User: The target is a P27 family phage terminase small subunit from Parabacteroides, possibly one domain of it.

Target sequence: MAKKYIFKIPDWVQPGTKNFIKAVIKSITPRPEDEGLLMSLCANYDTMLQARDTIAREGVCIKCGDKTVRHPATAVLKQSSDLVVTICKSFRITRKEAPQDLERELSPIEQYFKEVGVLNH

Starting minibinder: MSAIEKFMKMLEKTHKKLQKLLEKLLNSDDDDDDEELNRKIFRALMIQAILANIIEFLMEAERRRRRRRRG

Structure prediction before any mutation:
């Protein structure tokens, strides 16, 4: 039996991150050269969850003295979310989808807004 | 309800759906189900990132409007 690389999920990630990384490992069969991107995915997905929880607890705006300012976690949420998507694309997770079927569908954002029916033209 | 609040609620719903999809994938023994679940999971991640970007954009636009009106 040939040697098989096993990515060890860091102990410091939240359970939600651990579950996500397990799903990625199940999907892509990691290679040794993937270790850096997988570790970055762990960190960024975990950061994304922490930022979301912080905003849910504290709101999108916080008071700083007598001023109301944007919660810094909103920028962290955006940045970590963008990196999660970028890294997932590099693992070819989206390449397993059938291209012909996807070309006939609306983009994810178009589908979401159409279903909500919020935009008036 | 403000536009930002609407998008925050959409973000919460997307996150909950993502968690359900992850649970289904981890408990699945069927490779065909796994492939469909992976597509749905990535779509949820894309929507989550788009919503996060919209929220950040609206927060910055509101900040600029308030500065202009007050000096």
């Amino acid at each position: 039996m040939a040697k098989k690389y096993i990515f060890k999920i860091p102990d410091w990630v939240q359970p939600g991150t651990k579950n996500f990384i397990k799903a990625v490992i199940k999907s892509i069969t990691p290679r040794p050269e993937d270790e850096g991107l997988l570790m970055s995915l762990c960190a960024n997905y975990d950061t994304m969850l922490q930022a979301r929880d912080t905003i849910a607890r504290e709101g999108v705006c916080i008071k700083c003295g007598d001023k109301t300012v944007r919660h810094p976690a909103t920028a962290v949420l955006k940045q970590s979310s963008d990196l999660v998507v970028t890294i997932c694309k590099s693992f070819r997770i989206t390449r397993k989808e059938a291209p012909q079927d996807l070309e006939r569908e609306l983009s994810p954002i178009e589908q979401y807004f159409k279903e909500v029916g919020v935009l008036n033209h | 309800m403000s536009a930002i609040e609407k998008f925050m609620k959409m973000l919460e719903k997307t996150h909950k759906k993502l968690q359900k999809l992850l649970e289904k994938l981890l408990n699945s023994d069927d490779d065909d189900d796994d492939e469909e679940l992976n597509r749905k999971i990535f779509r949820a991640l894309m929507i989550q990132a788009i919503l996060a970007n919209i929220i950040e954009f609206l927060m910055e636009a509101e900040r600029r409007r308030r500065r202009r009106r007050r000096g």

Where does the binder sit?

Expert: Its two helices lie across a largely helical surface, from target F20 and K26 to V60 and R70. Nothing is measured in a lab: structures are computed, and each effect reflects how a prediction model rates the interface. Each mutant is compared with the working design, the best binder so far, and replaces it only by coming out ahead.

User: What happens with L to V at position 26 and N to H at position 53 of the binder?

Expert: The modelled interface deteriorates. Binder L26 rests against target N19, K22 and A23, while binder N53 hydrogen-bonds to target D82. The mutant has no reliable pose, so its contacts are unknown.

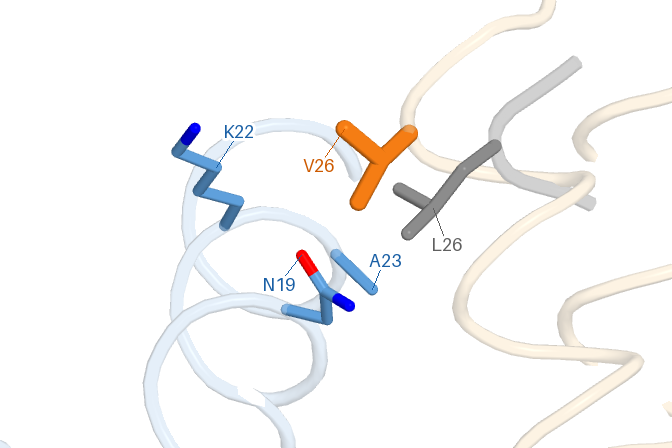
L to V at position 26 near target N19, K22 and A23, with the old side chain gray, the new orange and the target blue. Throughout, dashed lines are the polar contacts of just the one model drawn; the text goes by what most predictions agree on, which may be fewer bonds.

User: And N to H at position 53 with E to D at position 60?

Expert: This comes out far ahead in the prediction and becomes the working design. Binder H53 keeps the hydrogen bond and adds packing against target D82. Binder D60 forms a salt bridge with target R70, which glutamate only grazed. Either could help, and valine now seems the likelier problem in the previous mutant.

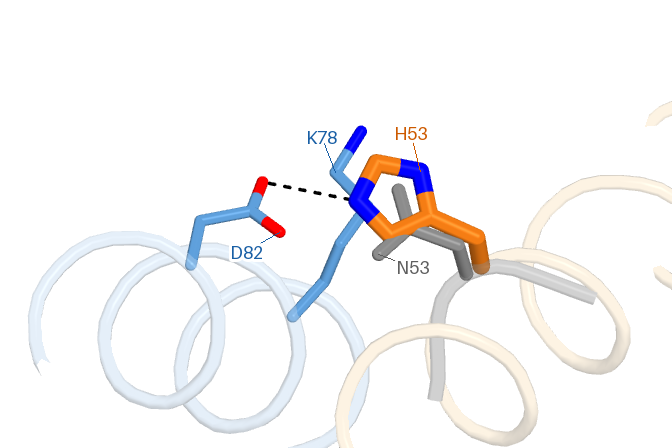
N to H at position 53 beside target K78 and D82.

User: L to Q at both positions 22 and 51?

Expert: The pair is predicted to be severely damaging. The leucines pack against target F20 and F113, respectively, and the mutant cannot be placed reliably. Polar amides probably suit these aromatic partners poorly.

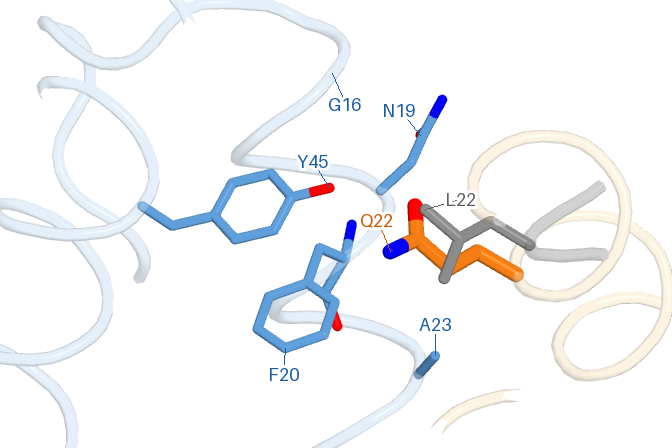
L to Q at position 22 near target N19, F20 and A23.

User: Q to M at position 19 and L to M at position 22?

Expert: The modelled interface deteriorates sharply, leaving no dependable pose. Binder Q19 only brushes target Y45, while binder L22 meets target F20. Methionine is hydrophobic too, so shape may matter at 22, though either change could be responsible.

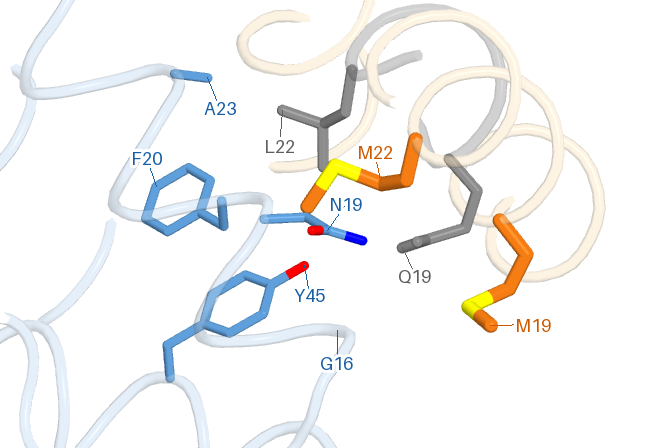
Q to M at position 19 and L to M at position 22 near target F20 and Y45.

User: R to K at position 43 with L to M at position 51?

Expert: That falls far behind in the prediction. The original residues lie against target P108 and F113, respectively. Both changes are conservative, and without a trustworthy pose the contacts cannot explain the loss.

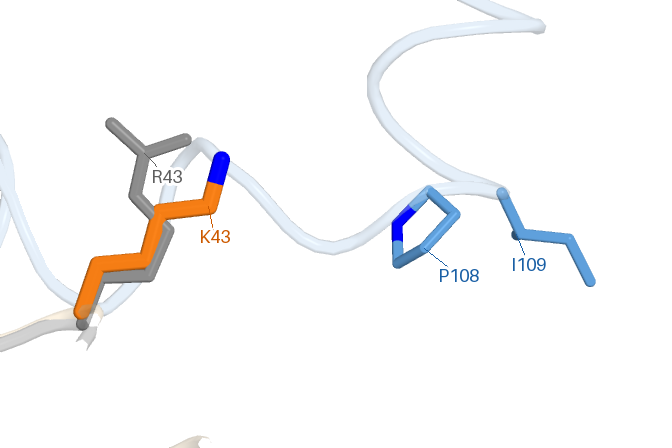
R to K at position 43 beside target P108 and I109.

User: M to R at position 10, F to M at position 42 and L to F at position 51?

Expert: Together they are predicted to be very damaging, and placement becomes uncertain. Binder M10 packs against target Y112 and V118, binder F42 against target V85, C88, K89 and L102, and binder L51 against target F113. Three largely nonpolar contacts are altered at once, so blame cannot be assigned.

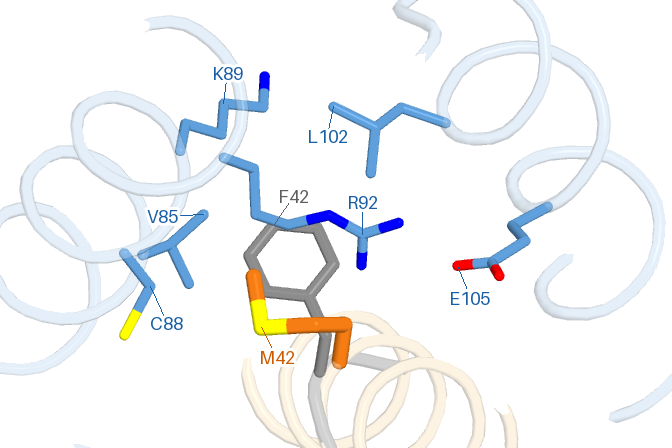
F to M at position 42, overlaid on the earlier pose near target V85, C88 and K89.

User: I to P at position 4, K to L at position 6 and D to K at position 60?

Expert: The modelled interface deteriorates greatly. Proline still touches target V60, and position 6 has no steady contact either way. Binder K60 loses the salt bridge to target R70, a plausible cause, though proline may also disturb the first helix.

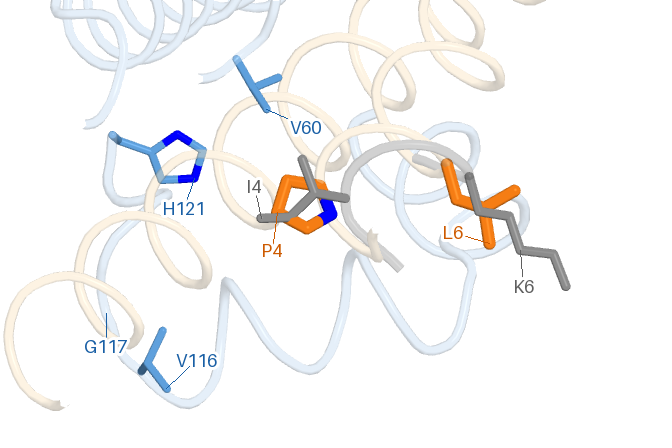
I to P at position 4 and K to L at position 6 near target V60, V116 and H121.

User: K to W at position 6 and L to I at position 25?

Expert: This mutant comes out behind in the prediction. Tryptophan gains a contact with target V118. Isoleucine keeps the backbone hydrogen bond to target K26 but loses leucine's packing on target A23, which may outweigh that gain.

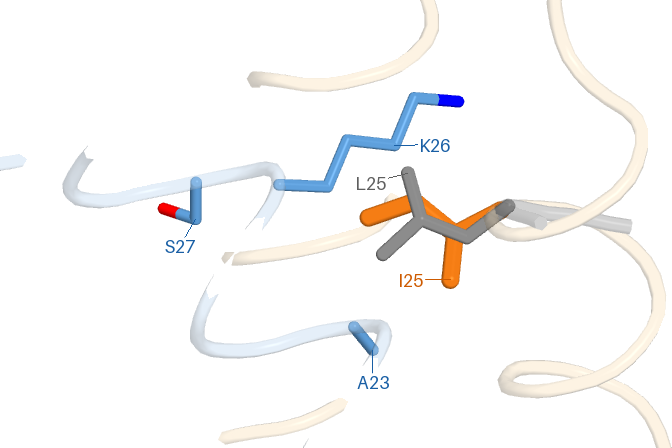
L to I at position 25 beside target A23, K26 and S27.

User: F to V at position 7 and E to N at position 56?

Expert: These are predicted to be highly damaging. The pose shifts, and neither new residue makes steady contact. Binder F7 had touched target V118, while binder E56 had a salt bridge to target R70 and a hydrogen bond to target T74. Shorter, neutral asparagine probably cannot supply that network.

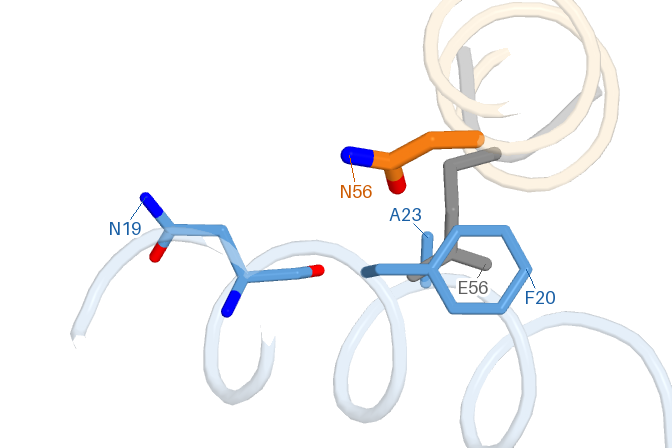
E to N at position 56, with the old binder overlaid on the new pose and target N19, F20 and A23 drawn.

User: R to Q at position 39, F to E at position 42 and H to N at position 53?

Expert: The prediction puts this far behind, with no settled pose. Glutamine removes a positive charge near target R92, but glutamate replaces the ring covering target V85 and C88, and asparagine undoes the earlier histidine. Those two changes look the likelier costs.

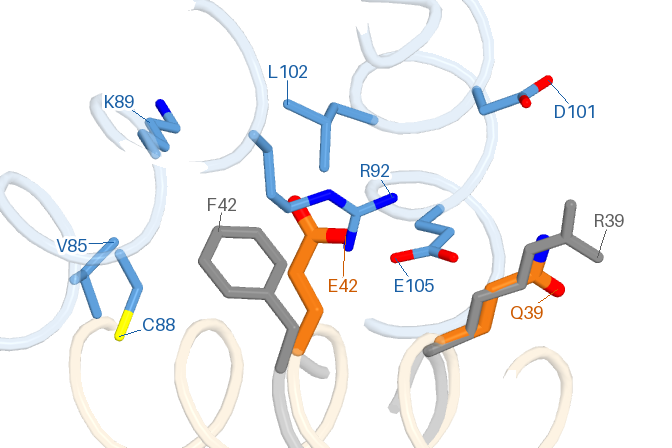
R to Q at position 39 and F to E at position 42, overlaid on the earlier pose near target V85, C88 and R92.

User: F to Y at position 7 with S to V at position 28?

Expert: The modelled interface deteriorates markedly, and the pose is unreliable. Binder F7 touches target V118, and loop residue S28 has a backbone hydrogen bond to target K26. Neither contact clearly explains the result.

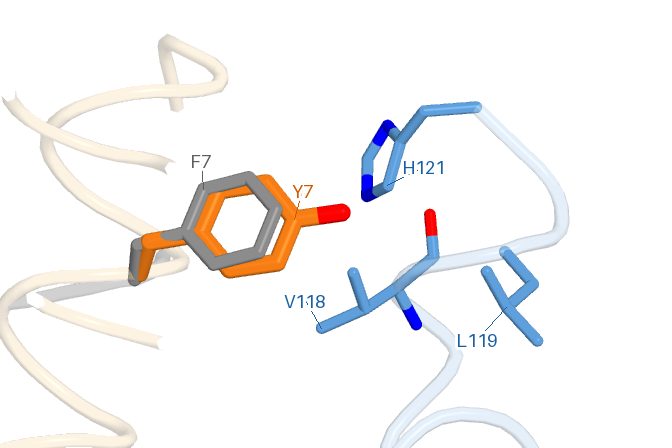
F to Y at position 7, overlaid on the earlier pose near target V118, L119 and H121.

User: E to L at position 12 and D to N at position 34?

Expert: The combination is predicted to be damaging. Leucine packs against target R52 and A56, where glutamate made little contact. Asparagine, however, gives up the salt bridge to target K26, suggesting that the charge is worth more than the added packing.

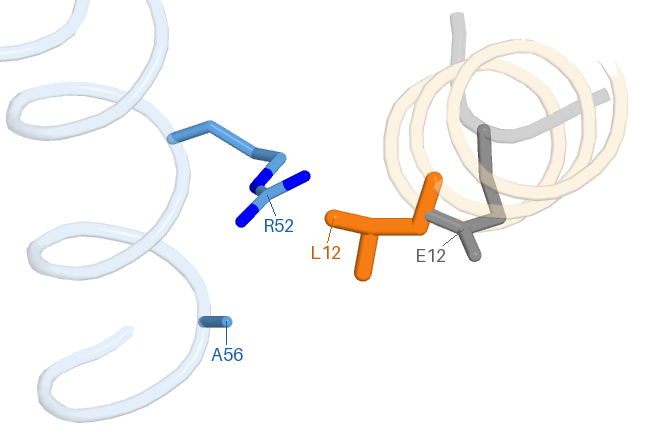
E to L at position 12 beside target R52 and A56.

User: M to T at position 10 and L to A at position 26?

Expert: This lands far behind in the prediction, without a credible pose. Smaller side chains may fail to reach target Y112 and V118 from position 10, or target N19, K22 and A23 from position 26.

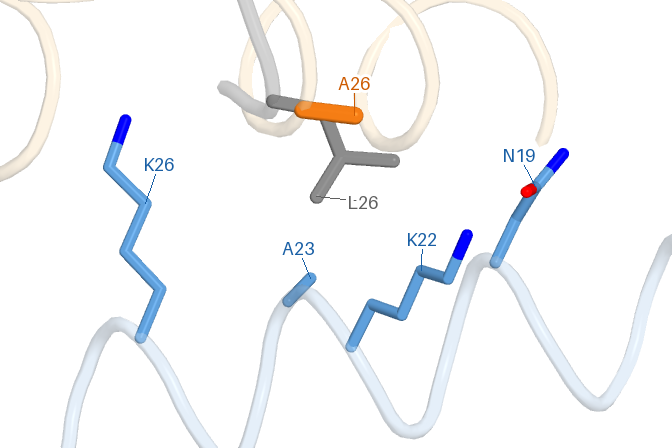
L to A at position 26, overlaid on the earlier pose near target N19, K22 and A23.

User: M to L at position 8 and L to F at position 11?

Expert: The modelled interface deteriorates badly, and the binder's position is unclear. Binder M8 lies against target I55 and V60, while binder L11 skims target R52 and L77. Both stay hydrophobic, so a shape mismatch is possible.

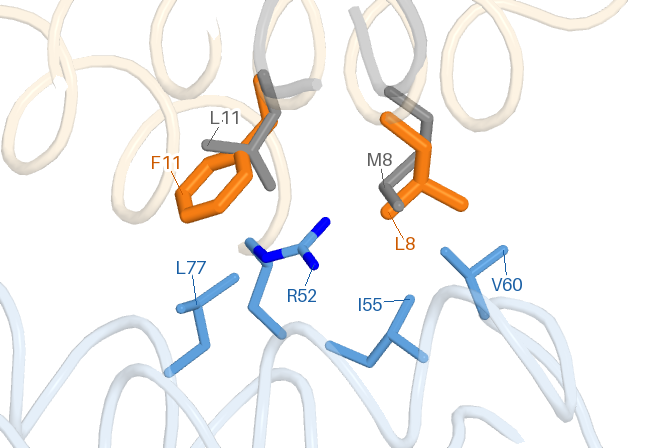
M to L at position 8 and L to F at position 11, overlaid on the earlier pose near target R52, I55, V60 and L77.

User: D to V at position 34 and F to K at position 42?

Expert: Both together are predicted to be severely damaging, with no reliable placement. Valine cannot form aspartate's salt bridge to target K26. Lysine trades the ring for a positive charge near target K89 and R92, which probably repel it.

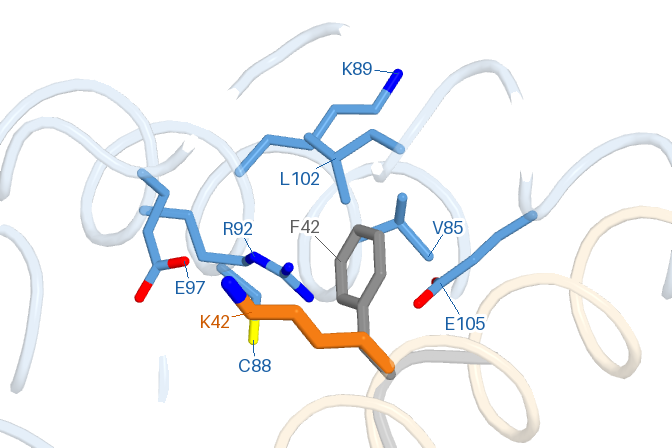
F to K at position 42, overlaid on the earlier pose near target C88, K89 and R92.

User: R to E at position 39 and M to L at position 59?

Expert: The modelled interface improves, making this the working design. Binder E39 turns a like-charge pairing with target R92 into a salt bridge. Leucine keeps methionine's contacts with target V60, R70 and T74. The charge reversal is the more obvious explanation, but it is not isolated.

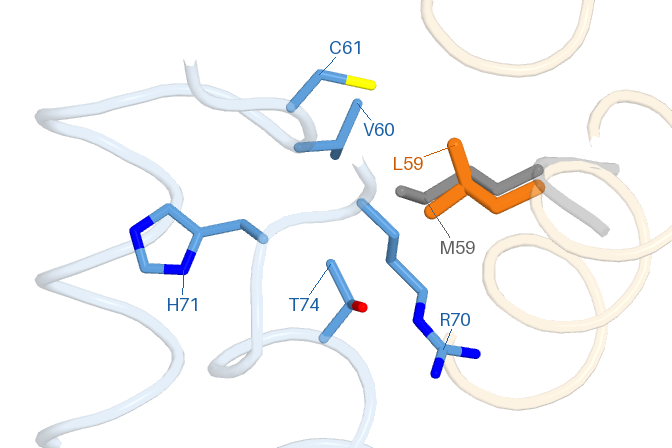
M to L at position 59 beside target V60, R70 and T74.

User: L to V at position 11 and H to F at position 15?

Expert: The mutant comes out far behind in the prediction and has no dependable pose. Binder L11 lightly touches target L77, and binder H15 has a hydrogen bond to target R52 that phenylalanine cannot make. Either change could be responsible.

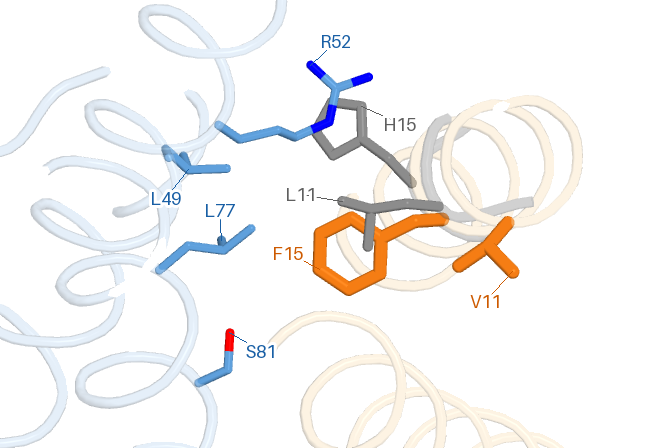
L to V at position 11 and H to F at position 15, overlaid on the earlier pose near target L49, R52 and L77.

User: L to T at position 26 with F to K at position 42?

Expert: A large deterioration is predicted, and the pose is uncertain. Threonine offers less nonpolar surface to target N19, K22 and A23, while lysine removes the ring against target V85, C88, K89 and R92. Every mutant altering either position has fallen behind, though always with other changes present.

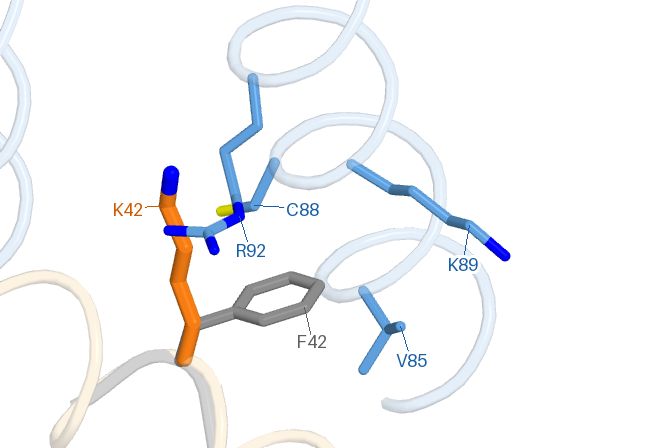
F to K at position 42, overlaid on the earlier pose near target V85, C88, K89 and R92.

User: H to F at position 15, L to I at position 22 and Q to I at position 48?

Expert: This is predicted to be advantageous and becomes the working design. Binder F15 gives up the hydrogen bond but packs against target M48, L49, R52 and L77. Binder I22 keeps target F20 and adds target N19, while binder I48 only grazes target M48 and S81. The broader packing may explain the gain, which makes valine at 11 the likelier problem in the earlier F15 mutant.

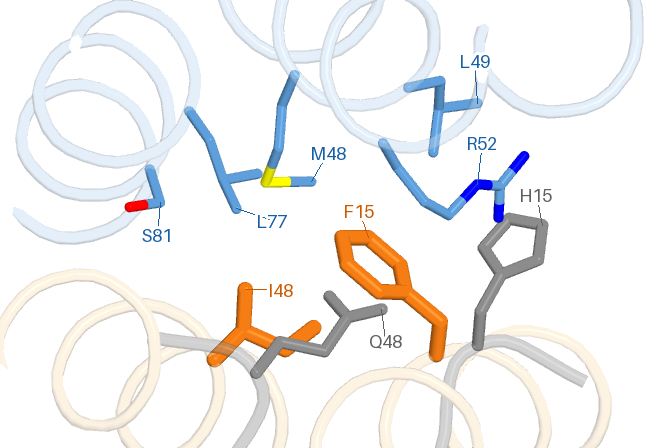
H to F at position 15 and Q to I at position 48 near target M48, L49, R52, L77 and S81.

User: Which design is best overall?

Expert: That one, which is far ahead of the start in the prediction and has a confidently modelled interface. It carries binder F15, I22, E39, I48, H53, L59 and D60.

Final sequence: MSAIEKFMKMLEKTFKKLQKLIEKLLNSDDDDDDEELNEKIFRALMIIAILAHIIEFLLDAERRRRRRRRG

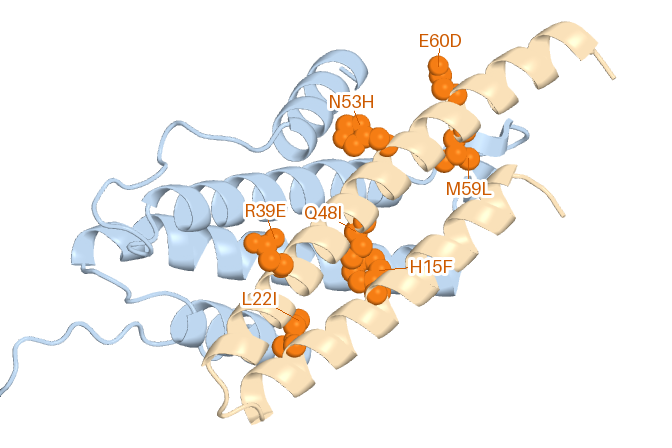
The final complex, with the target pale blue, the binder pale orange and changed side chains as orange spheres.

User: What does this target want from a binder?

Expert: The predictions favor well-fitted hydrophobic side chains: binder F42 against target V85 and C88, binder F15 against target M48, L49 and L77, isoleucine or leucine at 22 against target F20, and binder L25 and L26 against target A23. They also favor acids at binder positions 34, 39 and 56, facing target K26, R92 and R70 respectively, and binder H53 at target D82. Binder D60 belongs to the best design too, though its salt bridge is not evident in the final model.

Since the changes come in groups, individual roles remain inferences. The predictions argue against shrinking binder L26, replacing F42 or L51, removing those acidic charges, or placing positive charges beside the target's arginines and lysines.